The target is the bacterial acid stress-induced BolA-like protein IbaG/YrbA.

Target sequence: MESATVKERIEATVPDSEAEVTGDGSHFEAVVVSPAFEGVSKVKRQQMVYKAVNEAITSGELHALTIQAHTPDEWERARKLRVTSG

Starting antibody Fv, numbered sequentially along each chain: VH: EVQLVESGGGLVQPGGSLRLSCAASGFSVSSYEINWVRQAPGKGLEWVGEIENFRFVPTTHYAESVKGRFTISRDDSKNSLYLQMNSLKTEDTAVYYCAREPLFVIFLSRTPELEMPWGQGTTVTVSS VL: DIVMTQTPLSLSVTPGQPASISCKSSQSLELFPGIVLLNWVLQKPGQSPQRLIYEGSNRDSGVPDRFSGSGSGTDFTLKISRVEAEDVGVYYCMQYMDGLTFGQGTKLEIK

Here is the predicted structure of the unmutated complex.
């Protein structure tokens, strides 16, 4: 399965989202930003993203997926802190 | 092998400050959520706070009982975490552990990284 | 906040007899059907806590098969089929569905 396909499925499933997906063919990492995560727990956010790839996980097409899910405000703070710390 | 080693505990008076360290080996502290957990003498385990695994910027969360007094920080270059404890109270007397939180399980095979290693603990005594 | 409630808080067991510990959560701990975010942790006397069971029913490396975990949703059970002297300690259930919280602990002693 390709990173671009994972990205497309996530963005189609999670409302108003942008996803950055990287992977080495065995393990994928996704950073997902959406206002739909506002007021939603970390585990619940994981569930929202996993829906996009549930069939691929079950079929074995997707072996492993690590997810970081942020609201736009959380993502903006994350970018500012990285620049300031760095 | 995955290890966590706490240090910096000691005797301190109420109102004092102390800084605990948690040195990690066998994994990168920036890749995992790490928790501070404490145990008062003769009591159960109590969560103190966490530093979340964000590859971009760490976020910290605290138990209500320590919020505003305790601060968790991370030094990726030393592969270590710190717990800065200020305005200490006698009720903060405990053995303090750092513990790595399990990563989310993706449907397929599990590996040793699913271990939740605990350090040996460091003792903090707050008394007059 | 997810509240974890353990019963009993204390067990005194004759060697060779079974033991059972119940853990109830105030909210479902199911991440995905068949995957629960609940661990069982043992703290032996004078030692750090160590994981026994992960995801409700999976034994950690080196854990004897006399330990078994079961349950789903909000109700979970740890069973020891035949208690041995080395099993003494305090058993905690722990959830990581929302934050990290522990049950009160169950102290297991040998009669």
């Amino acid at each position: 399965m390709e990173s671009a396909t994972v990205k497309e499925r996530i963005e189609a499933t999670v409302p108003d989202s942008e996803a950055e997906v990287t992977g080495d063919g065995s393990h994928f990492e996704a950073v997902v930003v959406s206002p739909a995560f506002e007021g939603v727990s970390k585990v619940k956010r994981q569930q929202m993203v996993y829906k996009a790839v549930n069939e691929a996980i079950t079929s074995g097409e997707l072996h492993a997926l690590t997810i970081q899910a942020h609201t736009p405000d959380e993502w903006e703070r994350a970018r500012k802190l990285r620049v300031t710390s760095g | 092998e995955v290890q966590l080693v706490e240090s910096g505990g000691g005797l301190v008076q109420p109102g004092g400050s102390l800084r605990l360290s948690c040195a990690a080996s066998g994994f990168s502290v920036s890749s995992y959520e790490i928790n501070w957990v404490r145990q008062a003498p003769g009591k159960g385990l109590e969560w103190v706070g966490e530093i979340e695994n964000f590859r971009f910027v760490p976020t910290t969360h605290y138990a209500e009982s320590v919020k505003g007094r305790f601060t968790i920080s991370r030094d990726d270059s030393k592969n270590s975490l710190y717990l800065q404890m200020n305005s200490l109270k006698t009720e903060d007397t405990a053995v303090y552990y750092c513990a790595r939180e399990p990563l989310f399980v993706i449907f397929l095979s599990r590996t040793p990284e699913l271990e939740m290693p605990w350090g040996q603990g460091t003792t903090v005594t707050v008394s007059s | 906040d997810i509240v974890m409630t353990q019963t009993p808080l204390s067990l005194s067991v004759t060697p060779g007899q079974p033991a059972s510990i119940s853990c109830k959560s105030s909210q479902s701990l199911e991440l995905f059907p068949g995957i629960v975010l609940l661990n069982w942790v043992l703290q032996k006397p004078g030692q750090s806590p160590q994981r026994l069971i992960y995801e409700g029913s999976n034994r950690d490396s080196g854990v004897p098969d006399r330990f078994s975990g079961s349950g789903s949703g909000t109700d979970f059970t740890l069973k020891i089929s035949r208690v041995e002297a080395e099993d003494v300690g305090v058993y905690y259930c722990m959830q990581y569905m929302d934050g990290l919280t522990f049950g009160q602990g169950t102290k297991l002693e040998i009669k």

All structures and binding outcomes here are computed predictions, not laboratory measurements.

The first design combines heavy F56Y in CDR-H2 with light G99Y in CDR-L3. The starting antibody cannot be placed reliably on the target, so its contacts are unknown. Once both changes are introduced, the predicted interaction strengthens, and this becomes the parent sequence. Heavy Tyr56 rests against target Ala78, Leu81 and Arg82, while light Tyr99 meets target Ser41. Either tyrosine, or both, could be responsible.

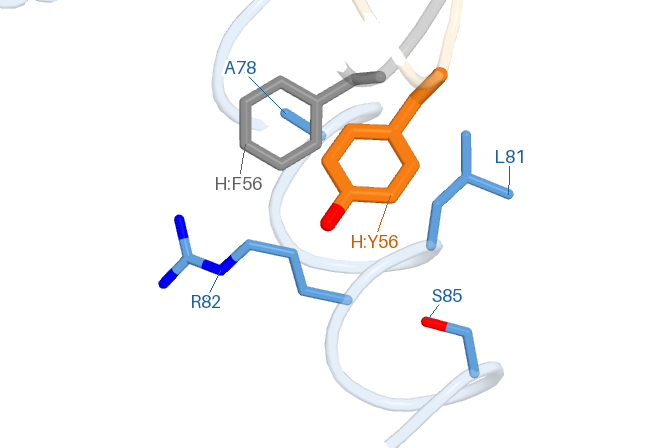
Heavy F56Y near target Ala78, Leu81 and Arg82 (blue), with the old binder overlaid on the new pose, the old side chain gray and the new one orange. Throughout, dashed lines are the polar contacts of just the one model drawn; the description keeps to bonds found in a majority of the models.

Light F32I replaces a CDR-L1 phenylalanine that touches target Tyr50 and Ile57. Swapped into the parent sequence, it boosts predicted binding and is kept. The isoleucine holds both contacts and adds target Asn54, and the heavy chain gains contacts too. A compact, branched side chain probably fits this helical surface better than a flat ring.

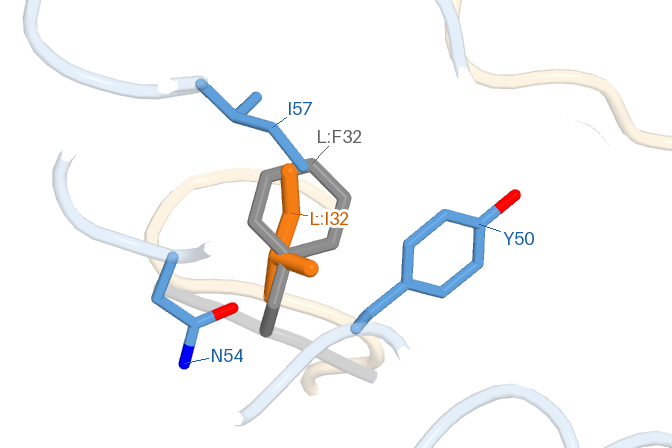
Light F32I with target Tyr50, Asn54 and Ile57.

Next door, light Leu31 lies against target Gln47 and Tyr50. If we introduce L31Y, we see looser predicted binding, so the leucine stays. The tyrosine forms hydrogen bonds with target Gln46 and Gln47, but loses Tyr50 as the antibody shifts. The new bonds apparently cannot make up for accommodating a bulky ring.

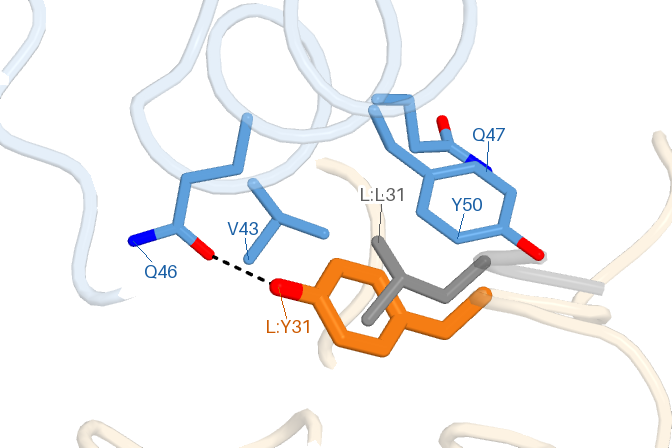
Light L31Y with target Val43, Gln46, Gln47 and Tyr50.

Heavy R55L, Y56R, V57L and S109P come together. In the parent sequence, heavy Tyr56 contacts target Ala78, Leu81 and Arg82, heavy Val57 contacts target Leu81, and the other two lack stable partners. With these changes, binding is expected to stay about the same, and none is kept. Heavy Arg56 loses contact, while heavy Leu55 picks up target His70, Glu74 and Ala78, so gains may offset losses.

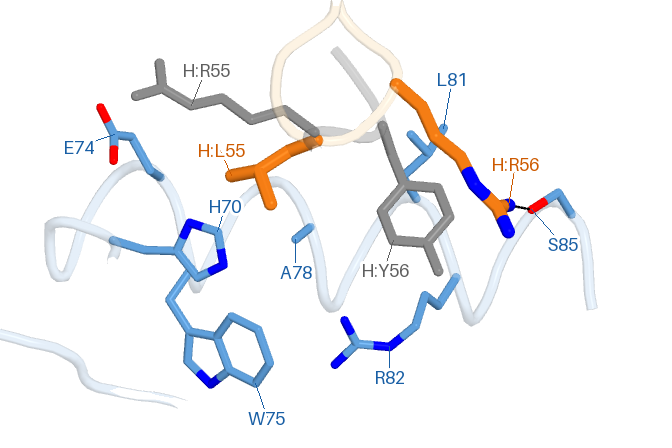
Heavy R55L and Y56R with target His70, Glu74, Ala78, Leu81 and Arg82.

Heavy Val105, in CDR-H3, only grazes target Thr66. Introduce V105I and you get no real shift in predicted binding, so the parent sequence stands. The isoleucine finds no lasting contact, suggesting that its extra carbon has little to rest against.

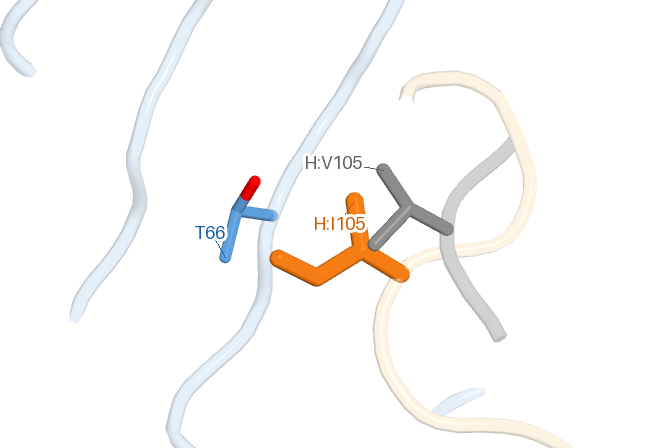
Heavy V105I with target Thr66.

Light L31M revisits the leucine beside target Gln47 and Tyr50. Once it is introduced, the modelled interaction persists largely unaltered, and the change is not adopted. Methionine keeps both partners and also reaches target Val43 and Gln46. A flexible hydrophobic chain seems an adequate substitute, though the extra reach brings no clear benefit.

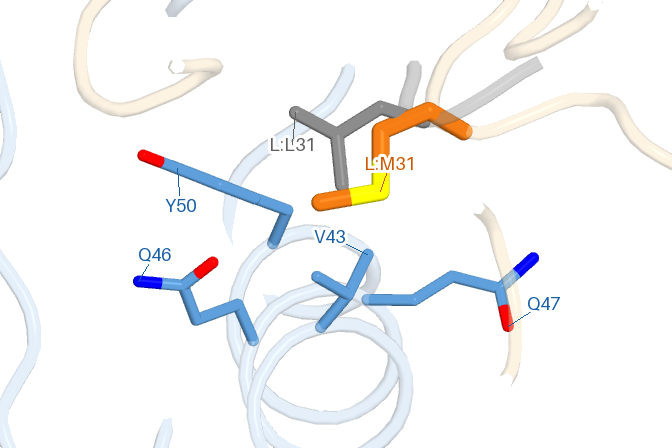
Light L31M with target Val43, Gln46, Gln47 and Tyr50.

Another design combines heavy N53S, Y56L and L108P with light Y99P. Heavy Asn53 brushes target Lys42, heavy Leu108 brushes target Ile57 and His63, and the tyrosines hold their patches around target Leu81 and Ser41. Swapped in together, the changes impair predicted binding and are dropped. None of the new residues makes a stable contact, the antibody moves, and hydrogen bonds to target Lys44 and Ser41 disappear. Losing the rings or constraining the loops with proline could each contribute.

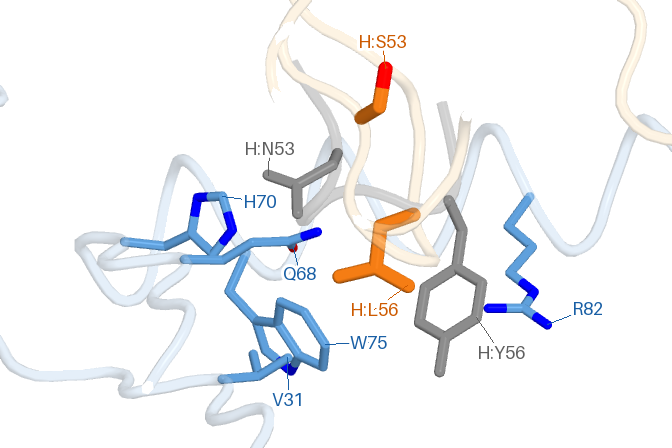
Heavy Y56L and N53S near target Gln68, His70, Trp75 and Arg82, with the old binder overlaid on the new pose.

Heavy Glu33, in CDR-H1, forms a salt bridge with target Lys42. If E33G is introduced, predicted binding stays about the same, and the parent sequence is retained. Glycine gives up the bridge entirely. The charge pair may be worth little overall, as often happens when water competes for both partners.

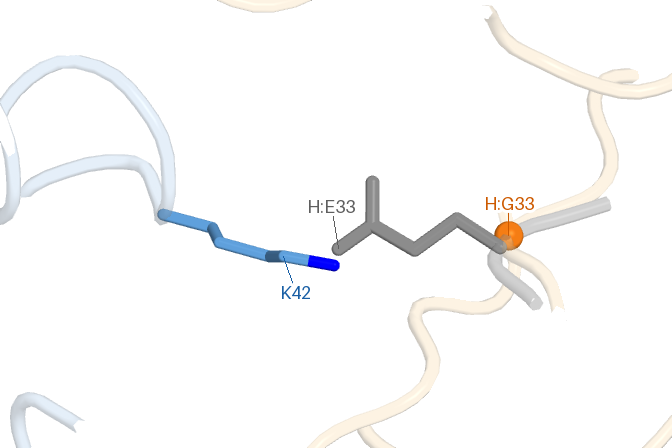
Heavy E33G with target Lys42.

Heavy E33D alters that same bridging residue, alongside heavy I106T and F107L and light L100Y. Heavy Ile106 contacts target Tyr50 and Ile57, heavy Phe107 contacts target His27 and Ala64, and light Leu100 has no regular partner. If we introduce all four, we see tighter predicted binding and a new parent sequence. Heavy Asp33 preserves the bridge and heavy Leu107 takes over at target Tyr50, while heavy Thr106 and light Tyr100 make no persistent contact. CDR-H3 may sit more comfortably, but no single change can take the credit.

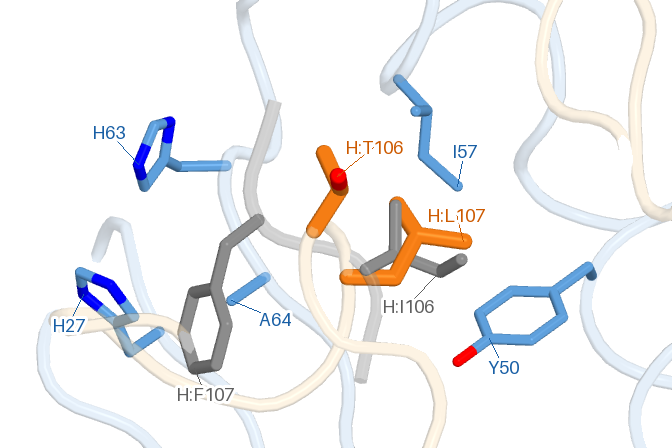
Heavy F107L and I106T with target His27, Tyr50, Ile57 and Ala64.

Heavy Pro102 has no stable target contact, whereas light Pro33 rests on target Asn54. Introduce heavy P102K with light P33F and you get a steep decline in predicted binding, so both are discarded. The lysine finds no partner, and the phenylalanine meets target Tyr50, which light Leu31 loses. The shifted antibody gains salt bridges to target Lys42 but sheds CDR-L1 hydrogen bonds, hinting that this loop's fit matters more.

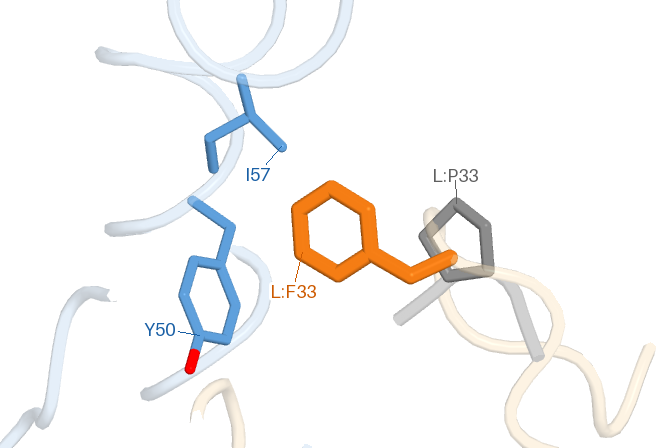
Light P33F near target Tyr50 and Ile57, with the old binder overlaid on the new pose.

Light P33H changes only the proline against target Asn54. Once it is introduced, the predicted interaction weakens sharply, and the proline stays. No reliable arrangement emerges, so there are no new contacts to interpret. Proline's compact ring may be what shapes the loop for this surface.

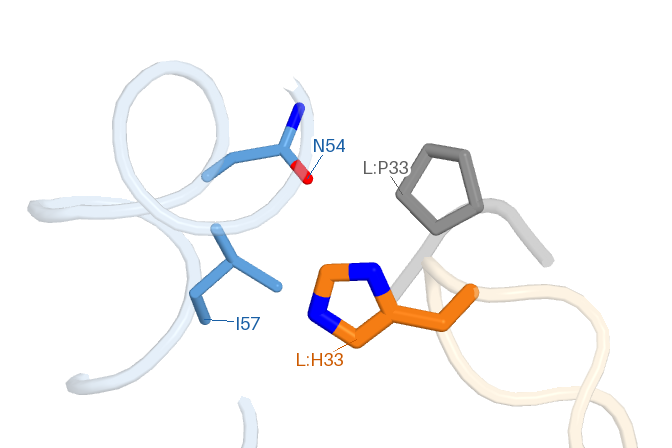
Light P33H with target Asn54 and Ile57.

Heavy V57G and L108G remove two side chains: the valine touches target Arg77 and Leu81, and the leucine skims target Tyr50, Ala64 and Leu65. Swapped into the parent sequence, the pair severely impairs modelled binding and is left behind. Neither glycine holds a contact, and the antibody repositions. Lost hydrophobic surface and floppier loops are both plausible causes.

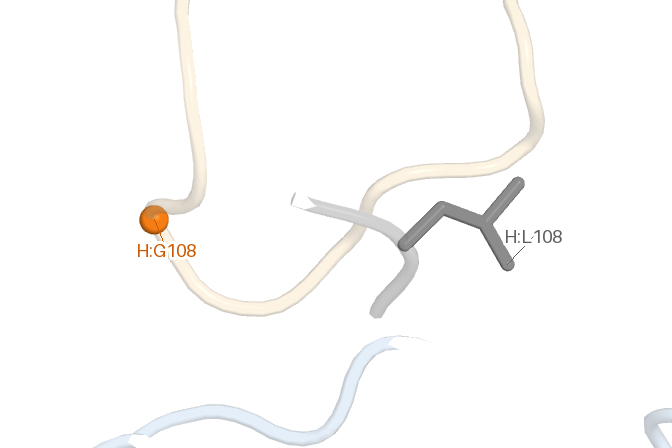
Heavy L108G, with the old binder overlaid on the new pose and no target residue near enough to draw.

Heavy Y56R, V57L and S109M are joined by light D98L. Between them, heavy Tyr56 and Val57 cover target Arg77, Leu81 and Arg82, while heavy Ser109 grazes target His27 and Ala64. Light Asp98 hydrogen-bonds to target Ser41 and touches Lys44. If we introduce this set, we see far looser predicted binding and keep the parent sequence. The complex is too uncertain to read. Y56R and V57L were tolerated in an earlier combination, which casts suspicion on D98L or S109M, though the background differs.

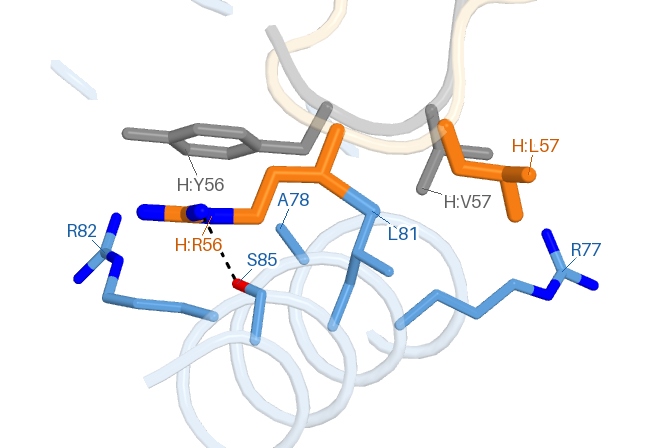
Heavy Y56R and V57L with target Arg77, Ala78, Leu81 and Arg82.

Light Leu37, in CDR-L1, makes glancing contact with target Val43. If L37V is introduced, binding is expected to improve, and the change carries forward. The valine's own contact is just as faint, so it does not explain the gain. The effect may be indirect: light Met97 gains a backbone hydrogen bond to target Ser41 and heavy Thr106 reaches target Tyr50, although some contacts with target Lys44 go.

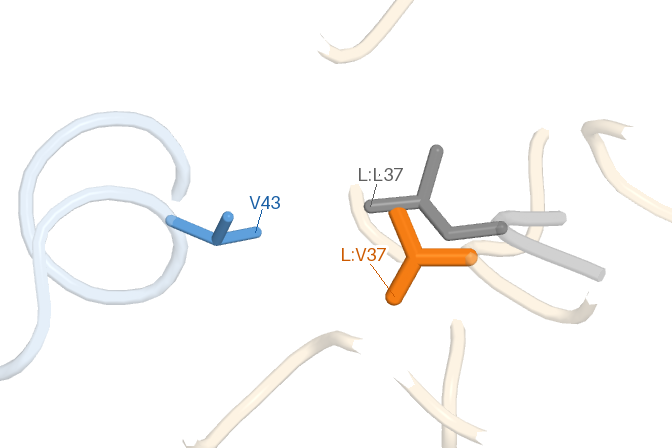
Light L37V with target Val43.

Light P33F now comes alone, again replacing the proline on target Asn54. Introduce it and you get a large decline in predicted binding, so it is not kept. The phenylalanine touches target Tyr50, Asn54 and Ile57, but the antibody shifts. Light Glu30 loses its backbone hydrogen bond to target Gln47, and light Leu31 loses target Tyr50. The larger ring seems to gain contacts at its neighbors' expense.

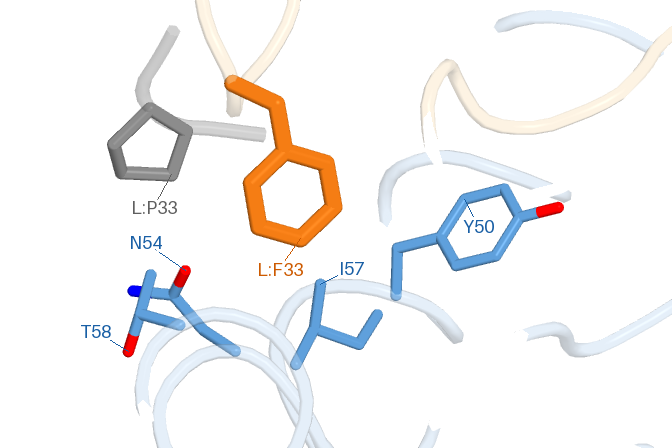
Light P33F with target Tyr50, Asn54 and Ile57.

Heavy Glu52, in CDR-H2, only just reaches target Lys42. Once E52L is introduced, the modelled interaction strengthens, and the change joins the parent sequence. Heavy Leu52 and Tyr56 now both lie against that lysine, and the tyrosine hydrogen-bonds to the backbone of target Ala69. Lysine has a long hydrocarbon stem beneath its charge, which may explain why leucine suits this spot.

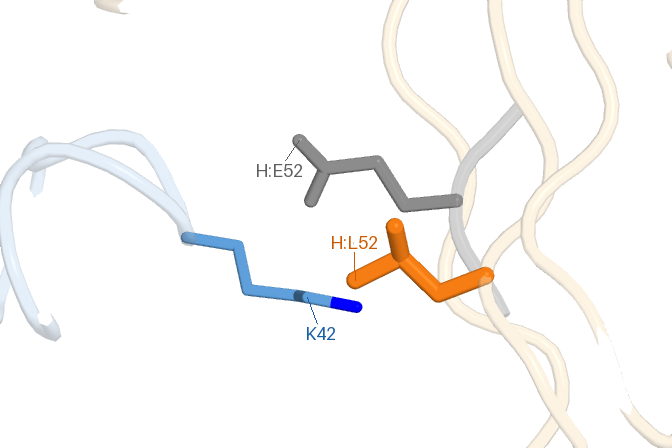
Heavy E52L with target Lys42.

Light L31P replaces the leucine lying against target Gln47 and Tyr50. Swapped into the parent sequence, it greatly impairs predicted binding and is rejected. The antibody no longer has a dependable placement. Proline probably restricts the backbone unfavorably here while lacking the reach of leucine or methionine.

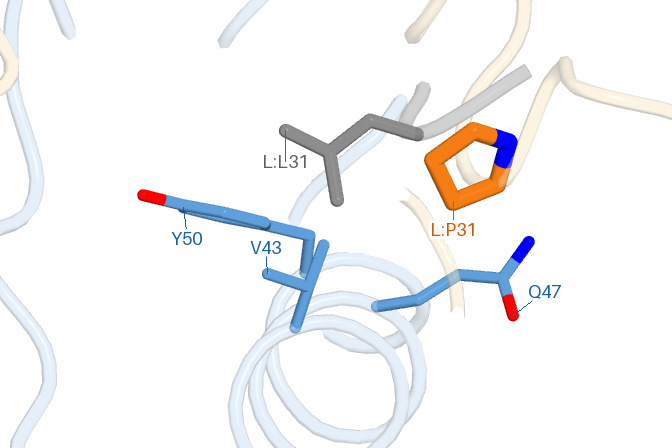
Light L31P near target Val43, Gln47 and Tyr50, with the variant overlaid on the earlier design's pose.

The best design overall is the one completed by heavy E52L. It also carries heavy E33D, F56Y, I106T and F107L, and light F32I, L37V, G99Y and L100Y. It is predicted to bind far better than the start, through a confidently modelled interface.

Final sequence: VH: EVQLVESGGGLVQPGGSLRLSCAASGFSVSSYDINWVRQAPGKGLEWVGEILNFRYVPTTHYAESVKGRFTISRDDSKNSLYLQMNSLKTEDTAVYYCAREPLFVTLLSRTPELEMPWGQGTTVTVSS VL: DIVMTQTPLSLSVTPGQPASISCKSSQSLELIPGIVVLNWVLQKPGQSPQRLIYEGSNRDSGVPDRFSGSGSGTDFTLKISRVEAEDVGVYYCMQYMDYYTFGQGTKLEIK

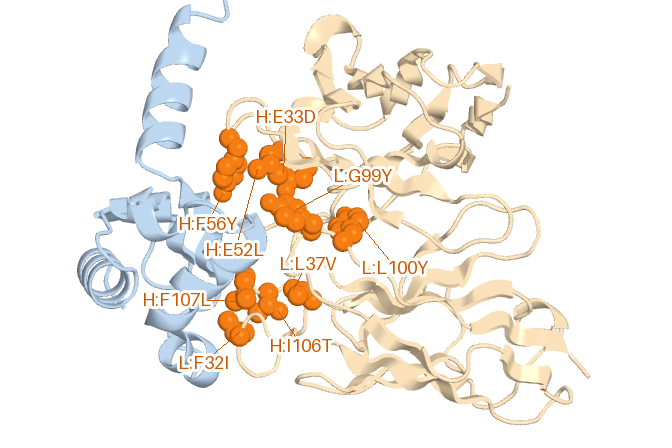
The final complex, with the target pale blue, the binder pale orange and side chains that differ from the start as orange spheres.

Against this target, the predictions favor a closely fitted CDR-L1 along target Gln47, Tyr50, Asn54 and Ile57. That means leucine or methionine at light 31, isoleucine over phenylalanine at light 32, proline at light 33 and, further along, valine at light 37. In CDR-L3, light Met97, Asp98 and Tyr99 cover target Ser41, Lys44 and Gln47, though their individual roles are not isolated.

On the heavy chain, the favored design surrounds target Lys42 with hydrophobic Leu52, aromatic Tyr56 and acidic Asp33, although a salt bridge from position 33 looks dispensable in an earlier design. Hydrophobic heavy Val57 and Leu108 meet target Leu81 and Tyr50 respectively, and heavy Arg110 pairs with target Asp24.

The predictions argue against tyrosine or proline at light 31, aromatic rings at light 33, and glycine at heavy 57 and 108 together. Above all, they disfavor adding contacts at the cost of the way CDR-L1 sits on the target.